Substitutions in an antibody Fv designed against a bacterial DUF3173 family protein

Target, a DUF3173 family protein: MYKQIINKDDLVKLGYSDYMAKEIIRLSRLYMLQCGHRYYESRKVSTVPVIAISEILGFELKIKED

Starting heavy and light variable domains, each numbered sequentially: VH: QVQLKQSGAELVRPGASVKLSCKASGYTFTSKFINWLKKRPGQGLEWIARIDPGKGKAYYNENFKDKATLTAEKSSSNVYMQLSSLTSEDSAVYFCARLLFIVDDGLGVSLDVWGTGTTVTVSS VL: DIVMTQSQKFMSTSGGDRVSITCKTSQNDDNYRAWFQQKPGQSPKLLIYSTSNRYTGVSDRFTGSGSGTEFIFTISYAQSEDLADYFCHQIYDRHYTFGAGTKLELK

Co-folded model of the target and the binder:
Amino acid sequence: MYKQIINKDDLVKLGYSDYMAKEIIRLSRLYMLQCGHRYYESRKVSTVPVIAISEILGFELKIKED
Amino acid sequence: QVQLKQSGAELVRPGASVKLSCKASGYTFTSKFINWLKKRPGQGLEWIARIDPGKGKAYYNENFKDKATLTAEKSSSNVYMQLSSLTSEDSAVYFCARLLFIVDDGLGVSLDVWGTGTTVTVSS
Amino acid sequence: DIVMTQSQKFMSTSGGDRVSITCKTSQNDDNYRAWFQQKPGQSPKLLIYSTSNRYTGVSDRFTGSGSGTEFIFTISYAQSEDLADYFCHQIYDRHYTFGAGTKLELK
Repeated sequence: MYKQIINKDDLVKLGYSDYMAKEIIRLSRLYMLQCGHRYYESRKVSTVPVIAISEILGFELKIKED
Repeated sequence: QVQLKQSGAELVRPGASVKLSCKASGYTFTSKFINWLKKRPGQGLEWIARIDPGKGKAYYNENFKDKATLTAEKSSSNVYMQLSSLTSEDSAVYFCARLLFIVDDGLGVSLDVWGTGTTVTVSS
Repeated sequence: DIVMTQSQKFMSTSGGDRVSITCKTSQNDDNYRAWFQQKPGQSPKLLIYSTSNRYTGVSDRFTGSGSGTEFIFTISYAQSEDLADYFCHQIYDRHYTFGAGTKLELK
């Protein structure tokens, strides 16, 4: 199964730097807000849907579950 | 080559409605949000609303929810904004602009491509 | 709401000088901040995104900087083609806010 919800550490494991992983999560949270999901207004939310990451990066991201 | 082409100037009477158009070209129309913004002299731009052209779903600034209605027409790659119950406060230049998530030398997000604006004049 | 203030409505240049425009926000949030140029009769053009990143094709004469509630747009040496309106903008969650603009004029 592929992960549907992604955190910073998942991205670091894929080879992104800590800075880039953090920025990807911030951008993905912002994407969800543009889609009207006000849940992401909370700065405590540290995970985002994989589909949001795929939309901002421009390719389909697939991360296997452990 | 990415372009947003806006409809021409409008001269309208108080109480009327007007429908402005924004035609996108040079990219996949359904892949990016389109925003509408209002500019009056001496003031900063005001964000009105954005639309997901793929889903046809729009999201509004609370201050404009009773003023503006956004629609999208996929077949023509057009976004429309209807302004209702016009008053002199609605006299402005209205822009459409594309929201882009940028993955280049640095990550970001901004309004990267804008239309040239449509002037609406509400005469009394 | 977040308010963005450009206290300078007008700036003058005699050409070749360094011009700096300041934008202040009502909240201390480092969000996606941008600078735009708009010439008469033209659409706004994105120059700087994420505070300091130049958009594709933008001259390295244009720089952005700042942190906290203050960020700055700088033209390292102003040219006649730079005569335009410059406005700041930011995206903070669902909020899109804009400065009122600063018009760069010939002295």

All structures and binding effects described here are model predictions, and experiments might show something different.

Round 1 combines heavy V103I with light Y32F/Y96E, and predicted affinity decreases. In heavy CDR3, Val103 rests against target Leu57, whereas isoleucine only grazes Ile56 and Leu57. In light CDR1, phenylalanine keeps the packing of Tyr32 on target Leu27 and Leu30 and adds Arg26, but lacks the hydroxyl that hydrogen-bonds to Glu23. In light CDR3, glutamate gives up the hydrogen bond and most of the contact that Tyr96 makes with target Gln34. Any of these losses could contribute, and the starting sequence remains the working design.

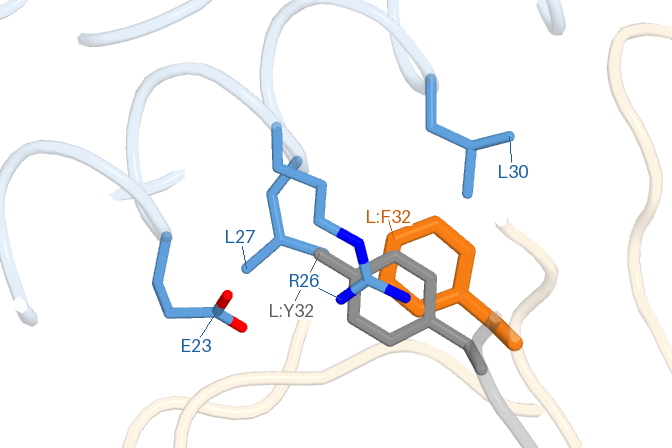
Light Y32F with target Glu23, Arg26, Leu27 and Leu30, showing the old side chain in gray, the new one in orange and target residues in blue. Dashes in these pictures mark polar contacts in a single prediction; the text counts only contacts that most of the models share.

Round 2 tests heavy F33T, which is predicted to be severely damaging. Phe33, in CDR1, lies against Tyr31, Gln34 and Cys35 of a target helix. With threonine, the complex cannot be modelled reliably, so the new contacts are unknown. A small polar side chain probably cannot cover the surface that the aromatic ring does, and Phe33 is retained.

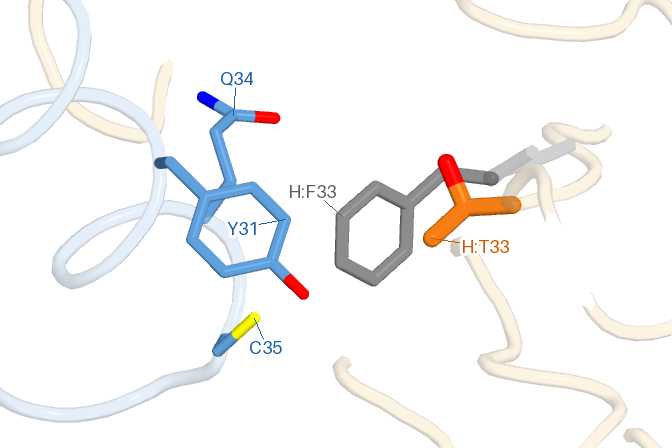
Heavy F33T with target Tyr31, Gln34 and Cys35.

With heavy L100K in round 3, predicted affinity increases. Neither leucine nor lysine at this CDR3 position makes a persistent contact with the target. Elsewhere, light Asp30 gains packing against target Arg43 and loses a backbone hydrogen bond to Arg26. These shifts do not clearly explain the gain, which may arise indirectly through the shape or solvent exposure of the loop. Lys100 enters the working design.

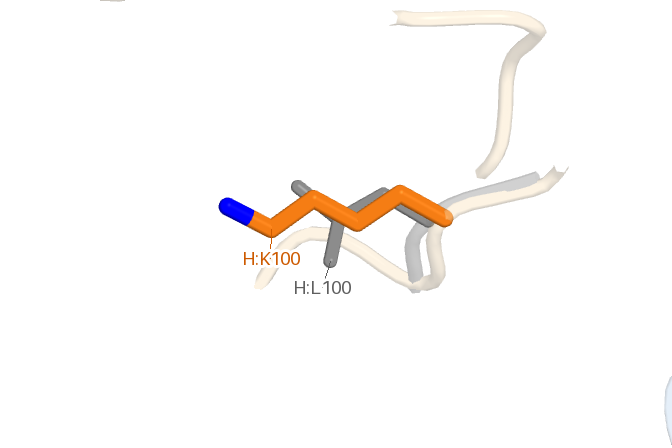
Heavy L100K, with no target residue near enough to be drawn.

Round 4 introduces light Y96N, which is predicted to be tolerated, with essentially no change in rank. Tyr96 both packs against and hydrogen-bonds to target Gln34, while the shorter asparagine has no lasting contact. Light Tyr92 also loses its packing on target Arg43. The tyrosine's interactions thus appear dispensable, perhaps because other binder residues also hold Gln34. As nothing is gained, Tyr96 stays.

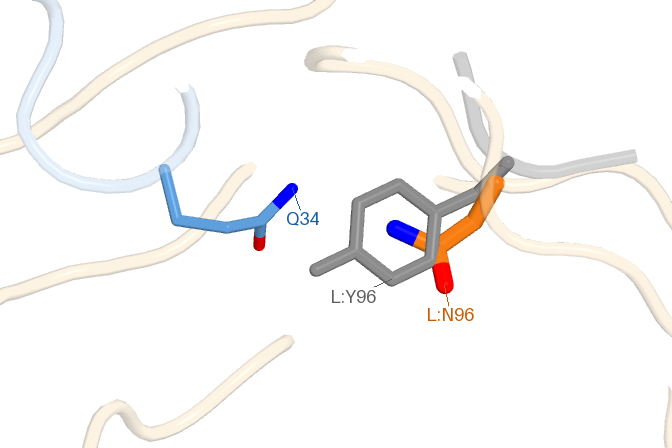
Light Y96N with target Gln34.

Light Y96R, in round 5, is predicted to bind much worse. Arginine preserves a hydrogen bond to target Gln34 but not the ring's packing. Light Asp30 also loses a salt bridge to target Arg26, and light Tyr92 loses its hold on Arg43. Since asparagine is tolerated without contacting Gln34, lost packing is an unlikely explanation. More plausibly, a long, charged side chain fits poorly here and disturbs the neighboring loops. The substitution is dropped.

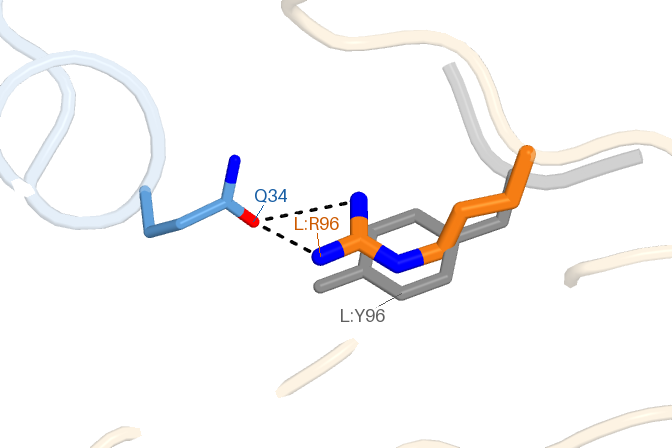
Light Y96R with target Gln34.

In round 6, heavy L99N ranks lower than the working design. This CDR3 position trades nonpolar packing on target Gln34 for a hydrogen bond to it. At the same time, heavy Arg50 loses a hydrogen bond to Gln34 and heavy Val109 comes away from target Leu30. New contacts elsewhere, including those of light Tyr92 with target Leu30 and Leu33, do not make up the difference. Asparagine may compete with Arg50 for the glutamine, whereas leucine simply supports it. Leu99 is kept.

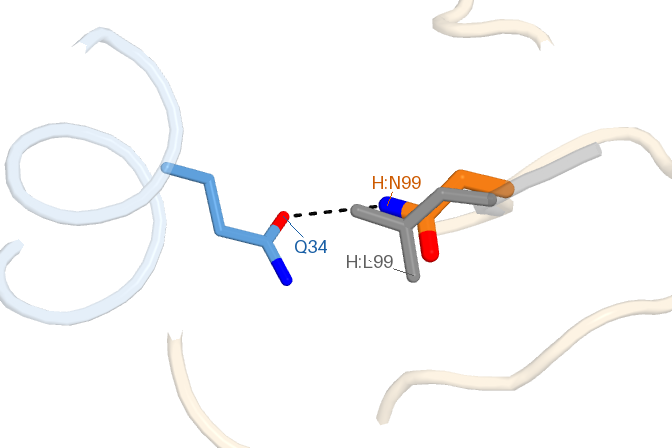
Heavy L99N with target Gln34.

Round 7 makes heavy R50W, and predicted affinity decreases sharply. From CDR2, Arg50 packs on target Gln34 and hydrogen-bonds to both its side chain and its backbone. Tryptophan retains only the packing, and light Arg94 loses its packing on target Arg38. The likely cost is that a rigid, bulky ring cannot replace the well-placed hydrogen-bond donors of the guanidinium group. The working design keeps Arg50.

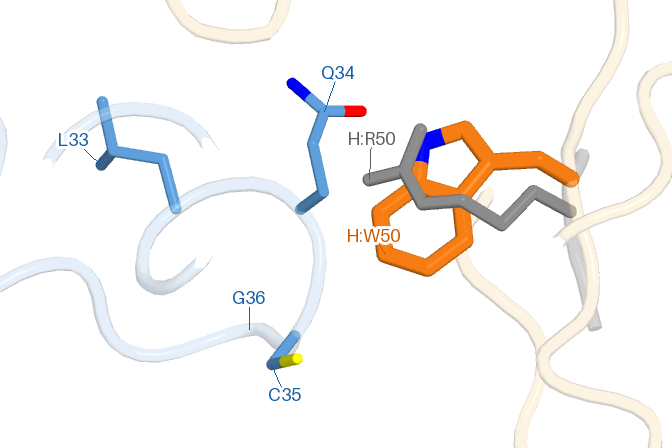
Heavy R50W with target Leu33, Gln34, Cys35 and Gly36.

The light CDR3 substitution I91V, in round 8, is predicted to bind worse. Both residues pack against target Leu30, and the variant even gains a hydrogen bond from light Tyr32 to target Glu23, so the contacts alone do not account for the result. Valine is one carbon smaller and may fill the space beside Leu30 less completely. Ile91 remains.

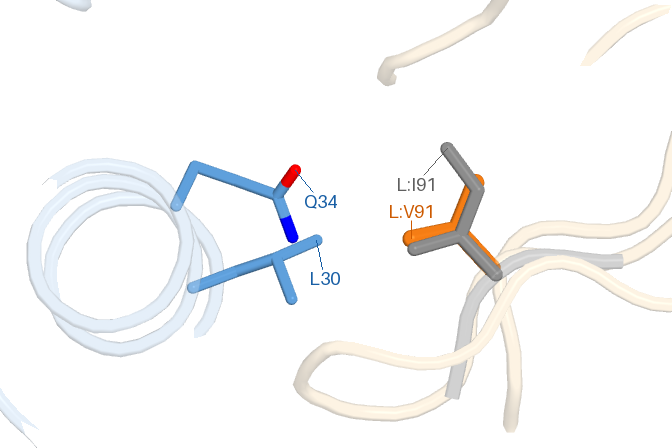
Light I91V with target Leu30 and Gln34.

Round 9 places G108V in heavy CDR3, a substitution predicted to be strongly damaging. Glycine and valine each make only marginal contact with target Leu27, while light Asp30 loses its packing and salt bridge with target Arg43. Position 108 lies between heavy Leu107 and Val109, which both pack on Leu27. The loop may need glycine's backbone freedom or lack of bulk to seat these neighbors, and the valine is not adopted.

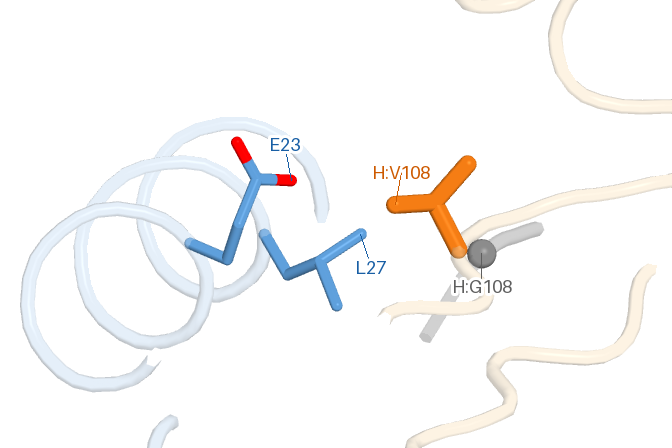
Heavy G108V with target Glu23 and Leu27.

Heavy L107I ranks about level with the working design in round 10. Leucine packs against target Met20, Glu23 and Leu27, and isoleucine keeps Glu23 and Leu27 but no longer reaches Met20. This part of CDR3 seems to accept either aliphatic shape, with the Met20 contact adding little. Leu107 is left in place.

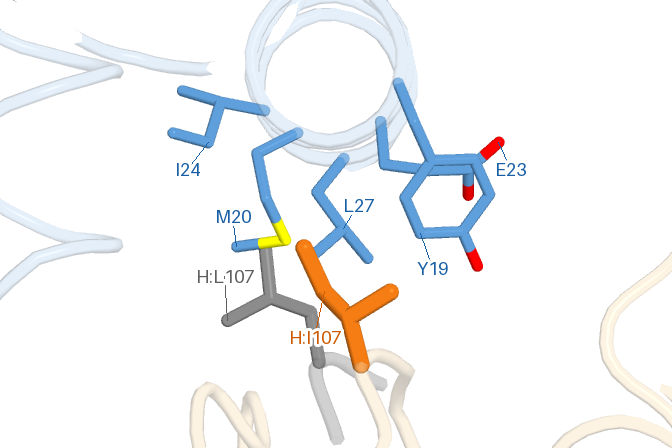
Heavy L107I with target Tyr19, Met20, Glu23, Ile24 and Leu27.

Round 11 joins heavy F101L with light I91L/D93N, and the variant ranks far lower. Beforehand, heavy Phe101 covers target Leu27, Tyr31 and Ile56, and light Ile91 meets Leu30. Light Asp93 forms salt bridges with target Arg29 and Arg43, packs on Leu33 and makes a backbone hydrogen bond to Gln34. No dependable binding arrangement emerges for the variant. Shrinking an aromatic contact, reshaping an aliphatic one and removing a complementary charge could each be harmful, but their effects cannot be separated. None is carried forward.

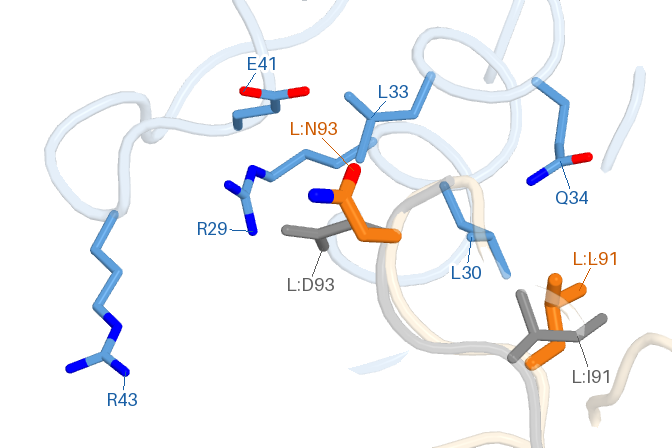
Light D93N and I91L with target Arg29, Leu30, Leu33, Gln34, Glu41 and Arg43.

In round 12, heavy D52H is predicted to be advantageous. Asp52, in CDR2, has no consistent contact with the target, whereas histidine just reaches target Tyr31. So slight a contact explains little by itself, although a largely neutral ring may be a better neighbor for the tyrosine than a carboxylate. His52 joins Lys100 in the working design.

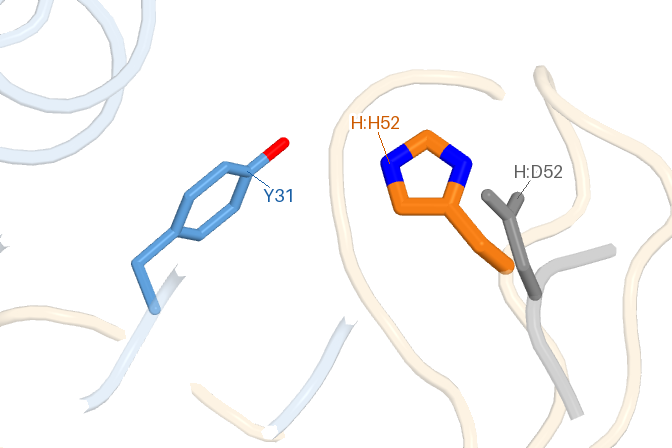
Heavy D52H with target Tyr31.

Round 13 brings together heavy G108Y and light Y92L/D93Y, and predicted affinity decreases substantially. Heavy Tyr108, like the glycine, only skims target Leu27. Leucine at light position 92 loses the tyrosine's faint contact with target Arg43. Light Tyr93 keeps the packing on target Leu33 and the backbone hydrogen bond to Gln34, and adds packing on Glu41, but cannot form the salt bridge to Arg43. The outcome fits a need for glycine at 108 or an acid at 93, without isolating either. The working design is unchanged.

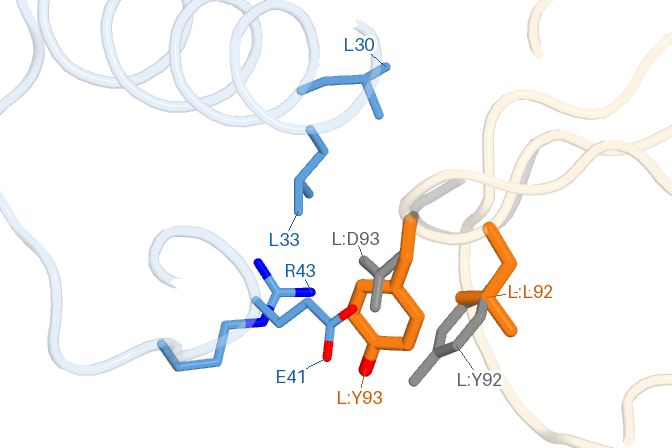
Light D93Y and Y92L with target Leu30, Leu33, Glu41 and Arg43.

Light D30Y, in round 14, leaves predicted affinity about the same. Asp30, in CDR1, packs on target Arg26, makes a backbone hydrogen bond to it and forms a salt bridge with Arg43. Tyrosine keeps only the packing on Arg26. Either those polar contacts contribute little, or a ring lying against the arginine compensates for them. Asp30 is retained.

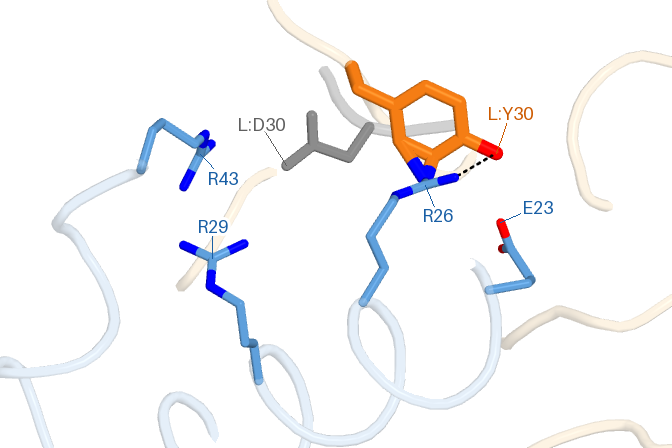
Light D30Y with target Glu23, Arg26, Arg29 and Arg43.

Round 15 combines heavy G106Y with light N31G/R94G, and the variant is predicted to bind better. Heavy Tyr106 brushes target Tyr19, where glycine had no regular contact, and light position 31 stays in marginal contact with target Arg26. Light Arg94 packs on target Leu33 and Arg38 and forms a salt bridge with Glu41, but also brings its positive charge close to that of Arg38. Glycine removes all of these interactions and only grazes target Gln34. Light Tyr32 also gains a hydrogen bond to target Glu23. Relief of charge repulsion and a longer reach along the target helix are both plausible causes, though no single substitution can be credited. All three are kept.

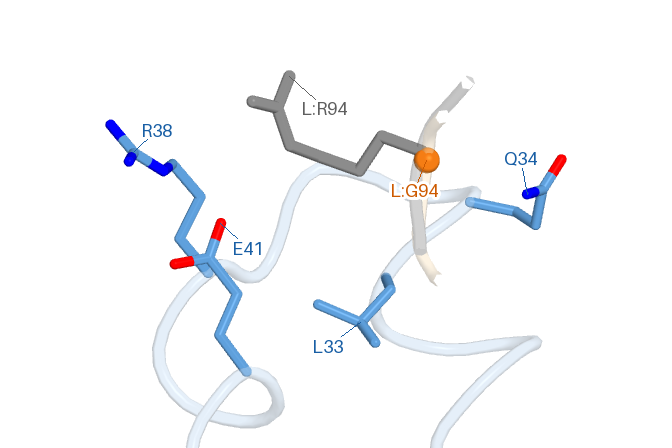
Light R94G with target Leu33, Gln34, Arg38 and Glu41.

The best design overall carries heavy D52H/L100K/G106Y and light N31G/R94G. It is predicted to bind far better than the starting design, and its interface is modelled with confidence.

Final sequences: VH: QVQLKQSGAELVRPGASVKLSCKASGYTFTSKFINWLKKRPGQGLEWIARIHPGKGKAYYNENFKDKATLTAEKSSSNVYMQLSSLTSEDSAVYFCARLKFIVDDYLGVSLDVWGTGTTVTVSS VL: DIVMTQSQKFMSTSGGDRVSITCKTSQNDDGYRAWFQQKPGQSPKLLIYSTSNRYTGVSDRFTGSGSGTEFIFTISYAQSEDLADYFCHQIYDGHYTFGAGTKLELK

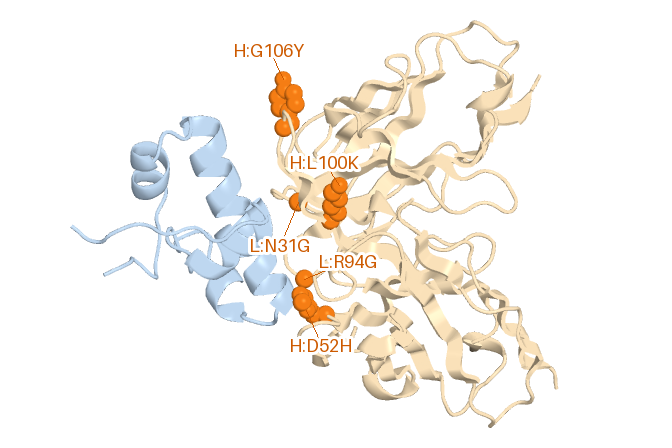
The whole final complex, with the target in pale blue, the binder in pale orange and the side chains that differ from the start as orange spheres.

For this target, the predictions favor a binder that covers the helical face around Leu27, Leu30 and Tyr31 with nonpolar side chains and surrounds Gln34 with both packing and hydrogen bonds. The clearest preferences near Gln34 are an aromatic ring at heavy 33, arginine at heavy 50 and leucine at heavy 99. Target Leu27 is covered by heavy Phe101, Val109 and either leucine or isoleucine at 107, with glycine preferred at 108, while Leu30 is better served by isoleucine than valine at light 91. Light Tyr32, bonded to target Glu23 and Arg26, and light Asp93, paired with Arg43, are sensible to keep, although neither is tested alone.

The modelled gains come from changes around this core: lysine at heavy 100, histidine at heavy 52 and, as a set, tyrosine at heavy 106 with glycine at light 31 and 94. Light positions 30 and 96 allow some variation. The predictions argue against a small polar residue at heavy 33, added bulk at heavy 108, arginine at light 96, and trading away either the hydrogen bonds of heavy Arg50 or the packing of heavy Leu99.